Minibinder variants against a thioredoxin family protein

The target was a thioredoxin family protein from an unclassified Chamaesiphon.

Target sequence: MAEFIADETEFNARLAEANILVVYCTAPWCGPCKLVTPSIDRLSAEYGDRAQIFKLDIEVNRPFAKQLGLRNIPVVLYFKAGEKVQTILGVKEYEEYNLALTNLLE

Starting binder sequence: DKYEKEFKKRVKKLKKLFKEKNLILYKAELIKSEDGDYLIELDIYDKNTKELRSTIFNLSKKHFEEYVEEIKNQ

Predicted starting complex, target first:
Amino acid sequence: MAEFIADETEFNARLAEANILVVYCTAPWCGPCKLVTPSIDRLSAEYGDRAQIFKLDIEVNRPFAKQLGLRNIPVVLYFKAGEKVQTILGVKEYEEYNLALTNLLE
Amino acid sequence: DKYEKEFKKRVKKLKKLFKEKNLILYKAELIKSEDGDYLIELDIYDKNTKELRSTIFNLSKKHFEEYVEEIKNQ
């Protein structure tokens, strides 16, 4: 199960240290996120030793979420070497999240 | 009460706007935050992009009008 990033400080630390970082932005009020969470947890179980995969709760990180422009969720952000390289907005099938990650692992 | 009446008015306006923009409103909920603010939470299916997504904003007239303009400008 993918763990939560606590705040902006931890996010920046993870961003600086990870070659590949995946951040799933969610909130308790997000009904559609219920469809995505299992896919992200599966992704974490399959690739957790080759990529850092985390959740970010935008409700408890409201100023930081605003800085990132996170108006609509679910959204999954993909970073390689500290740079955002892909964004997947809305509910998608597991295969889309998986393909985005495996493309970065090449 | 006052907040629920405002919420219902705003949802009614959003349903009309969403229909014009090919958006389906699946759920609208009035939420009282821990800070005491009243928020509108929406679950939306966008027929243009085939995306199911969620958003939230303050019930206030200011925040509502900002959201409406955002949708109009899509």
């Amino acid at each position: 199960m993918a763990e939560f990033i606590a705040d902006e400080t931890e996010f920046n630390a993870r961003l600086a240290e990870a070659n590949i970082l995946v951040v799933y932005c969610t909130a308790p009020w997000c009904g559609p996120c219920k469809l995505v969470t299992p896919s992200i947890d599966r992704l974490s179980a399959e690739y957790g030793d080759r990529a850092q995969i985390f959740k970010l709760d935008i409700e408890v990180n409201r100023p930081f979420a605003k800085q990132l422009g996170l108006r609509n969720i679910p959204v999954v952000l993909y970073f390689k070497a500290g740079e955002k390289v892909q964004t997947i907005l809305g509910v998608k099938e597991y295969e889309e999240y998986n393909l985005a990650l495996t493309n970065l692992l090449e | 009460d006052k907040y629920e009446k405002e919420f219902k008015k705003r949802v009614k306006k959003l349903k009309k706007l969403f229909k014009e923009k090919n958006l389906i409103l699946y759920k609208a909920e009035l939420i009282k935050s821990e800070d005491g603010d009243y928020l509108i939470e929406l679950d939306i299916y966008d027929k243009n992009t085939k995306e199911l997504r969620s958003t939230i904003f303050n019930l206030s007239k200011k925040h509502f009008e900002e959201y409406v303009e955002e949708i109009k400008n899509q």

All structures and effects on binding below were computed from a model's assessment of the interface, and none was measured.

The first variant applied E41F+R53F+E70D to the starting binder, in which E41 lay against target W29, R53 hydrogen-bonded to target N72, and E70 formed a salt bridge with target R71. Computed binding went down, and the starting binder remained the parent sequence. F41 touched target W29 and C30, D70 kept the salt bridge, and F53 met target N72 without a hydrogen bond. Losing that bond may have contributed, but with contacts gained elsewhere the cause was unclear.

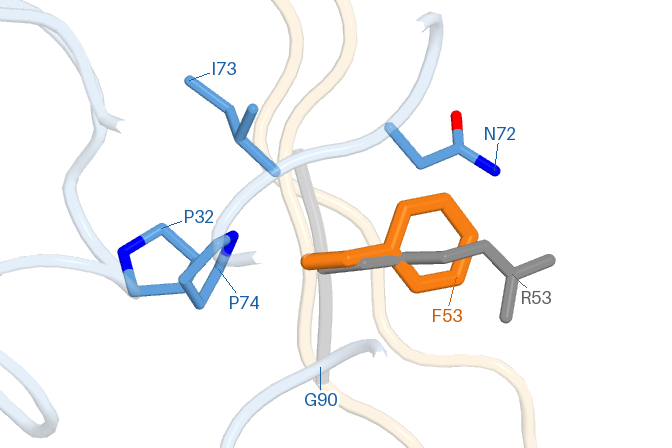
R53F near target P32, N72, I73 and P74, with the old side chain gray, the new one orange and target residues blue. In every panel, a dashed line is a polar contact in that particular model; only those that persist from model to model count as bonds in the text.

D35Y+S54L changed a loop aspartate paired with target R62 and a strand 3 serine that touched target W29, C30 and P32 and shared a backbone hydrogen bond with target I73. Computed binding fell sharply. The binder could no longer be placed reliably on the target. Leucine may have been too bulky for the site, or the lost charge may have mattered.

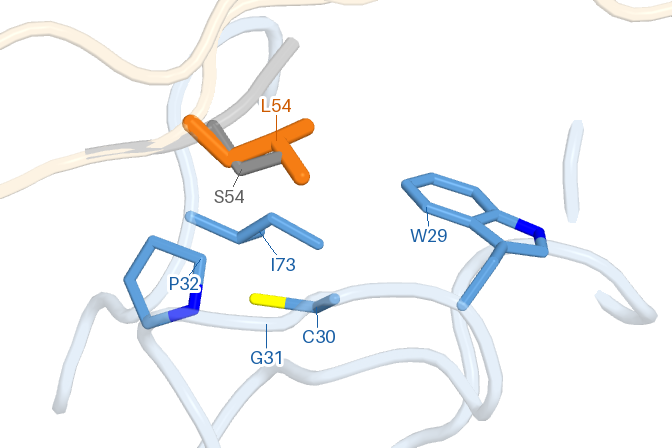
S54L beside target W29, C30, P32 and I73.

S33Y replaced a strand 1 serine that had no consistent contact with the target. Computed binding went up, and this variant became the parent sequence. Y33 rested against target E59 and R62, probably covering surface that serine could not reach. Other contacts rearranged: binder D37 gained a salt bridge to target R62, binder K27 bonded to the backbone of target W29, and binder T55 took over from R53 in hydrogen-bonding to target N72.

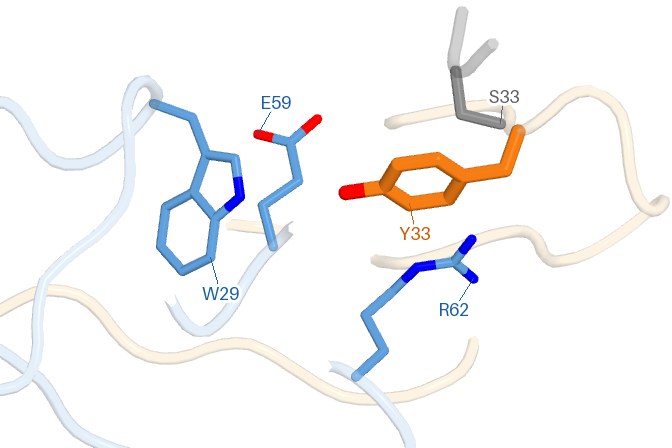
S33Y with target W29, E59 and R62.

E51Q+R53K altered strand 3, where E51 touched target L89 and G90 and paired with target K92, and R53 leaned on target N72. The pair raised computed binding and was carried forward. Q51 traded the salt bridge for a hydrogen bond to the backbone of target L89, while K53 added one to target N72. Either bond could account for the gain.

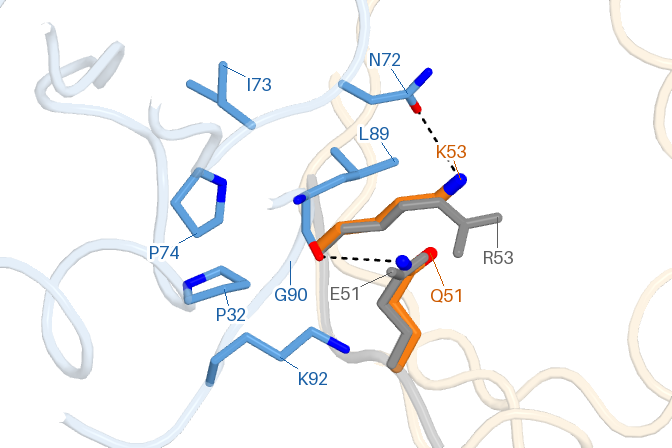
E51Q+R53K with target N72, L89, G90 and K92.

Next came Y33T+L52D+K53Y. In the parent sequence, Y33 contacted target E59 and R62, L52 lay on target P32 and V91, and K53 hydrogen-bonded to target N72. There was a large drop in computed binding. T33 lost contact, both salt bridges to target R62 disappeared, and Y53 made no hydrogen bond. D52 kept the leucine's contacts, including a backbone bond to target V91, but put a charge against nonpolar side chains, which was probably costly too.

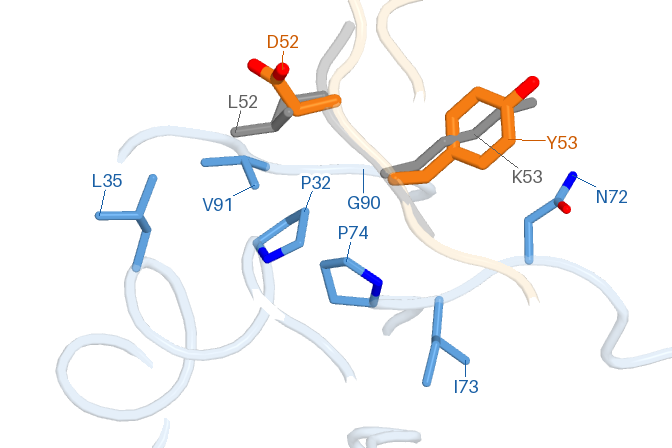
L52D+K53Y near target P32, L35, N72 and V91.

E41M+Q51I+K53N replaced the glutamate lying on target W29 and the residues hydrogen-bonded to target L89 and N72. Computed binding rose, and all three replacements entered the parent sequence. M41 stayed on target W29, I51 only grazed target L89, G90 and K92, and N53 kept the bond to target N72. The bond from binder K27 was lost. Methionine plausibly suited the tryptophan ring better than a carboxylate did, though its contribution was not isolated.

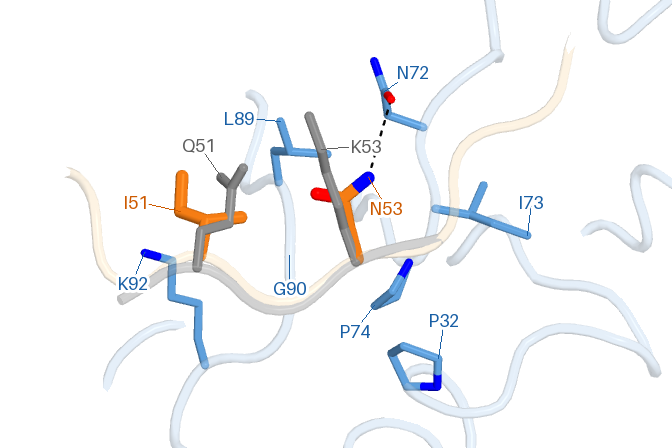
Q51I+K53N with target N72, L89, G90 and K92.

In I31T+S54G+Y67L, the outgoing I31 touched target W29, S54 sat against target W29 and C30 with its backbone bonded to target I73, and Y67 brushed target R71. Computed binding went far down, so the parent sequence stood. T31 and L67 made no stable contacts, and G54 only faint ones. The binder shifted and lost its backbone bonds to target I73 and V91. Flexible glycine may have loosened strand 3, while the smaller threonine may have weakened the hold on target W29.

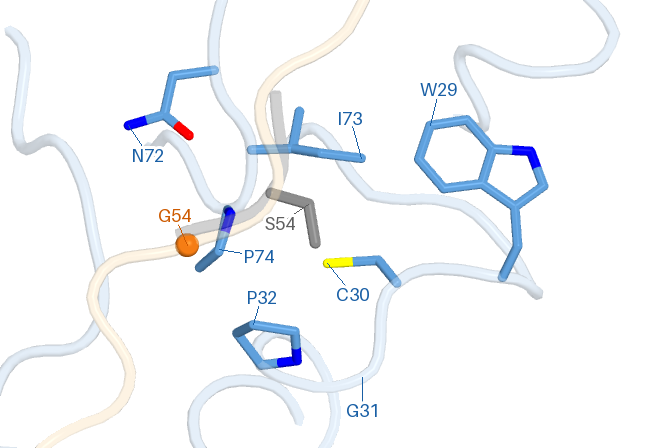
S54G among target W29, C30, P32, N72, I73 and P74.

L52F enlarged the binder leucine that rested on target P32 and V91. Computed binding was essentially unchanged, and leucine was retained. F52 preserved the backbone bond to target V91 and also reached target L35. This nonpolar patch apparently had room for a ring but offered little reward for it.

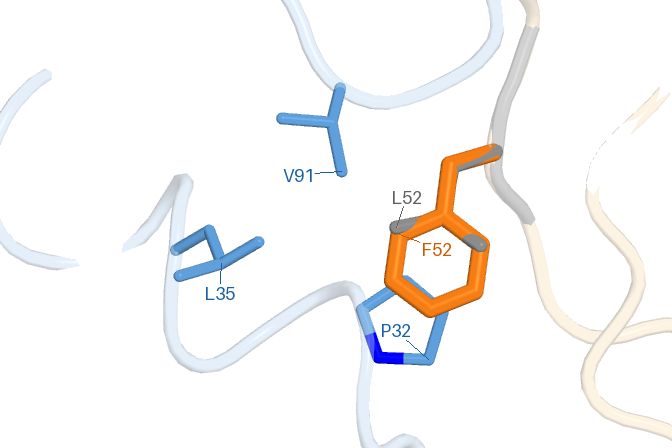
L52F against target P32, L35 and V91.

N53K put lysine back in place of the asparagine hydrogen-bonded to target N72. With computed binding about level, N53 stayed. Lysine made the same bond and added some side-chain contact, suggesting that either polar residue would serve. The earlier gain from E41M+Q51I+K53N therefore more likely came from binder position 41 or 51.

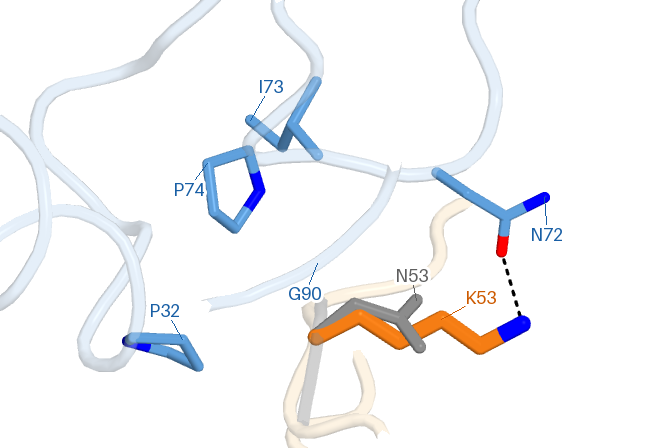
N53K near target N72, I73, P74 and G90.

Y33E+S54A exchanged the tyrosine on target E59 and R62 and the serine on target W29 and C30. Computed binding dropped steeply. E33 formed a salt bridge with target R62 but sat close to the negative charge of target E59, and binder D35 lost its own bridge. A54 kept the serine's contacts and added target P32. Repulsion and loss of the ring offered the more visible explanation, although a cost from removing the serine hydroxyl could not be excluded.

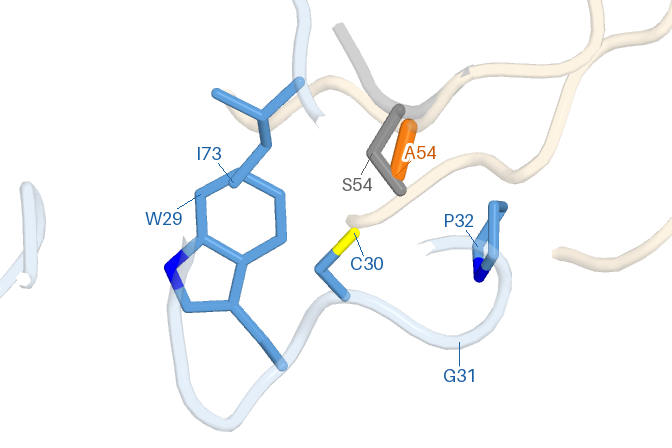
S54A beside target W29, C30, P32 and I73.

L52W+I56L+E70P involved three sites: L52 on target P32 and V91, I56 on target W29 and R71, and E70 paired with target R71. The result was much lower computed binding. W52 added contact with target L35 and L56 kept the isoleucine's contacts, but P70 lost the salt bridge, and binder N53 lost its hydrogen bond. Proline may also have disturbed helix 2, and tryptophan may have crowded strand 3.

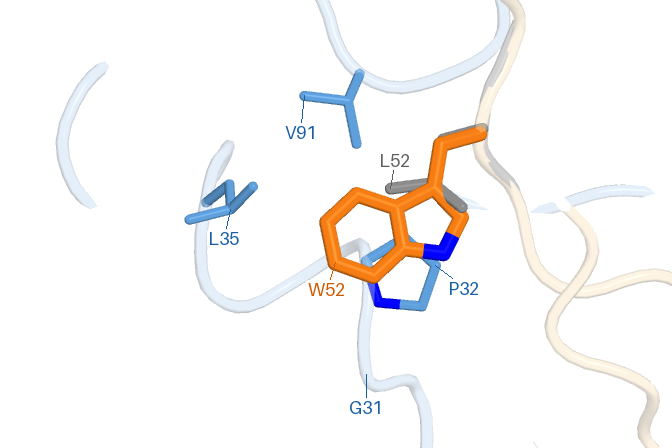
L52W with target G31, P32, L35 and V91.

Y33S+N53R restored two starting residues, removing the tyrosine against target E59 and R62 and the asparagine bonded to target N72. Computed binding declined. R53 still hydrogen-bonded to target N72, whereas S33 made no lasting contact and binder I56 lost its backbone bond to target R71. Given the effect of S33Y alone, the missing tyrosine was the likelier cause.

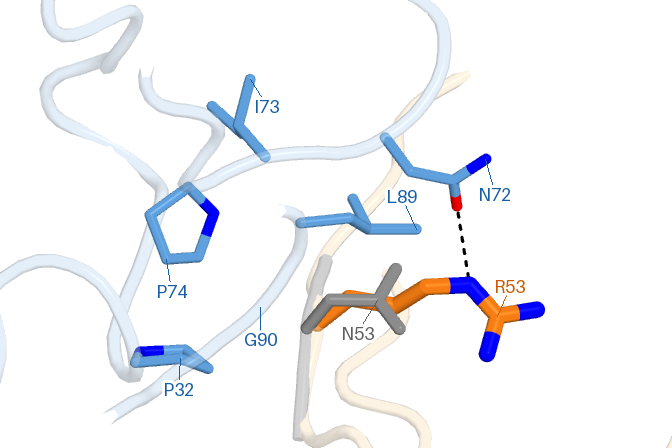
N53R near target N72, I73, P74 and L89.

Before D37V+D43N+L52Y, D37 formed a salt bridge with target R62, D43 touched target P32, and L52 touched target P32 and V91. Computed binding held roughly steady, and the variant was not adopted. V37 only skimmed target R62, N43 stayed on target P32, and Y52 extended to target L35. The charges at binder positions 37 and 43 seemed dispensable, unless opposing effects cancelled.

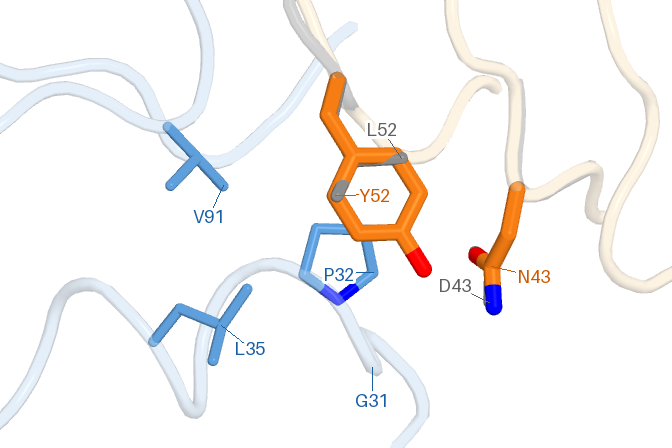
D43N+L52Y with target G31, P32, L35 and V91.

Y33F+D35E took the hydroxyl off the ring contacting target E59 and R62 and lengthened the loop acid paired with target R62. Computed binding went down by a wide margin. F33 kept the ring's contacts, but E35 no longer engaged the target. The salt bridge may have depended on aspartate's shorter reach, though a role for the tyrosine hydroxyl remained possible.

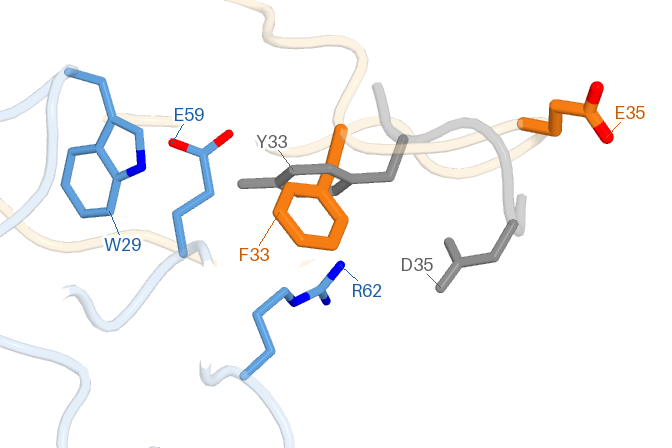
Y33F+D35E with target W29, E59 and R62.

E70R reversed the charge of the helix 2 residue paired with target R71. This lowered computed binding. R70 still touched target R71, but two positive charges now sat together. Because the replacement was made alone, it gave fairly direct support for a charge preference at this position.

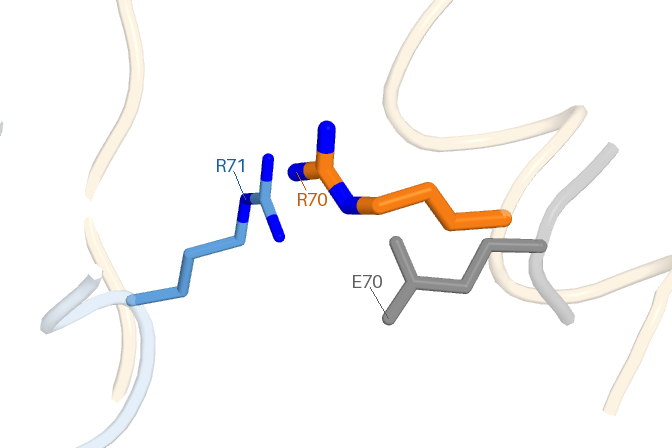
E70R next to target R71.

I51G+L52F+E70M replaced an isoleucine in light contact with target L89, G90 and K92, the leucine on target P32 and V91, and the glutamate paired with target R71. Computed binding fell heavily. Neither G51 nor M70 held a contact, while F52 again reached target L35. Since L52F alone had been neutral, the likely causes were the lost salt bridge, a more flexible strand 3, or both.

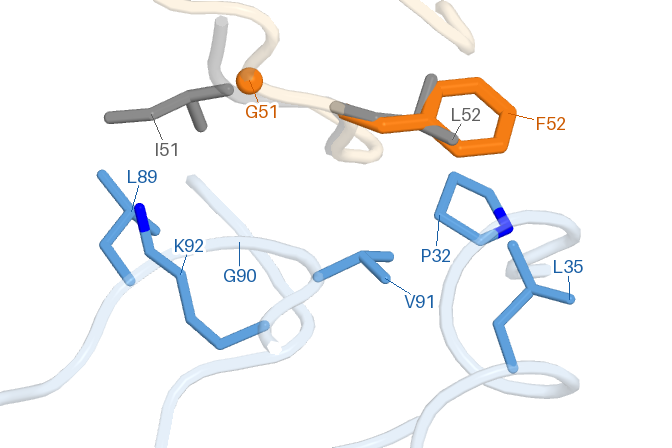
I51G+L52F near target P32, L35, L89, V91 and K92.

The best design overall was the parent sequence established by E41M+Q51I+K53N. It differed from the start by S33Y+E41M+E51I+R53N, and had far higher computed binding and a confidently predicted interface.

Final binder sequence: DKYEKEFKKRVKKLKKLFKEKNLILYKAELIKYEDGDYLIMLDIYDKNTKILNSTIFNLSKKHFEEYVEEIKNQ

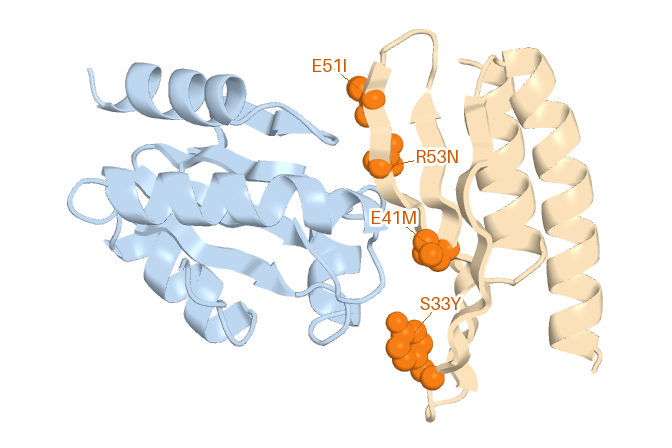
The whole final complex, with the target pale blue, the binder pale orange and side chains that differ from the start as orange spheres.

The predictions favored a binder anchored through strand 3, with backbone hydrogen bonds from positions 52, 54 and 56 to target V91, I73 and R71, respectively. Binder position 52 accepted leucine or phenylalanine against target P32 and V91, and position 53 accepted asparagine or lysine as a hydrogen-bond partner for target N72. Serine was the safest choice at 54, although it was only ever replaced alongside other residues. Nonpolar binder residues I31, M41 and I56 surrounded target W29.

Around this core, the predictions favored tyrosine at binder position 33 against target E59 and R62, aspartate at 35 for target R62, and glutamate at 70 for target R71. They argued against a positive charge at binder position 70 and, less directly, against acids at 33 or 52, glycine in strand 3, and uncharged residues at 70. Extra aromatic bulk at 52 brought no predicted gain.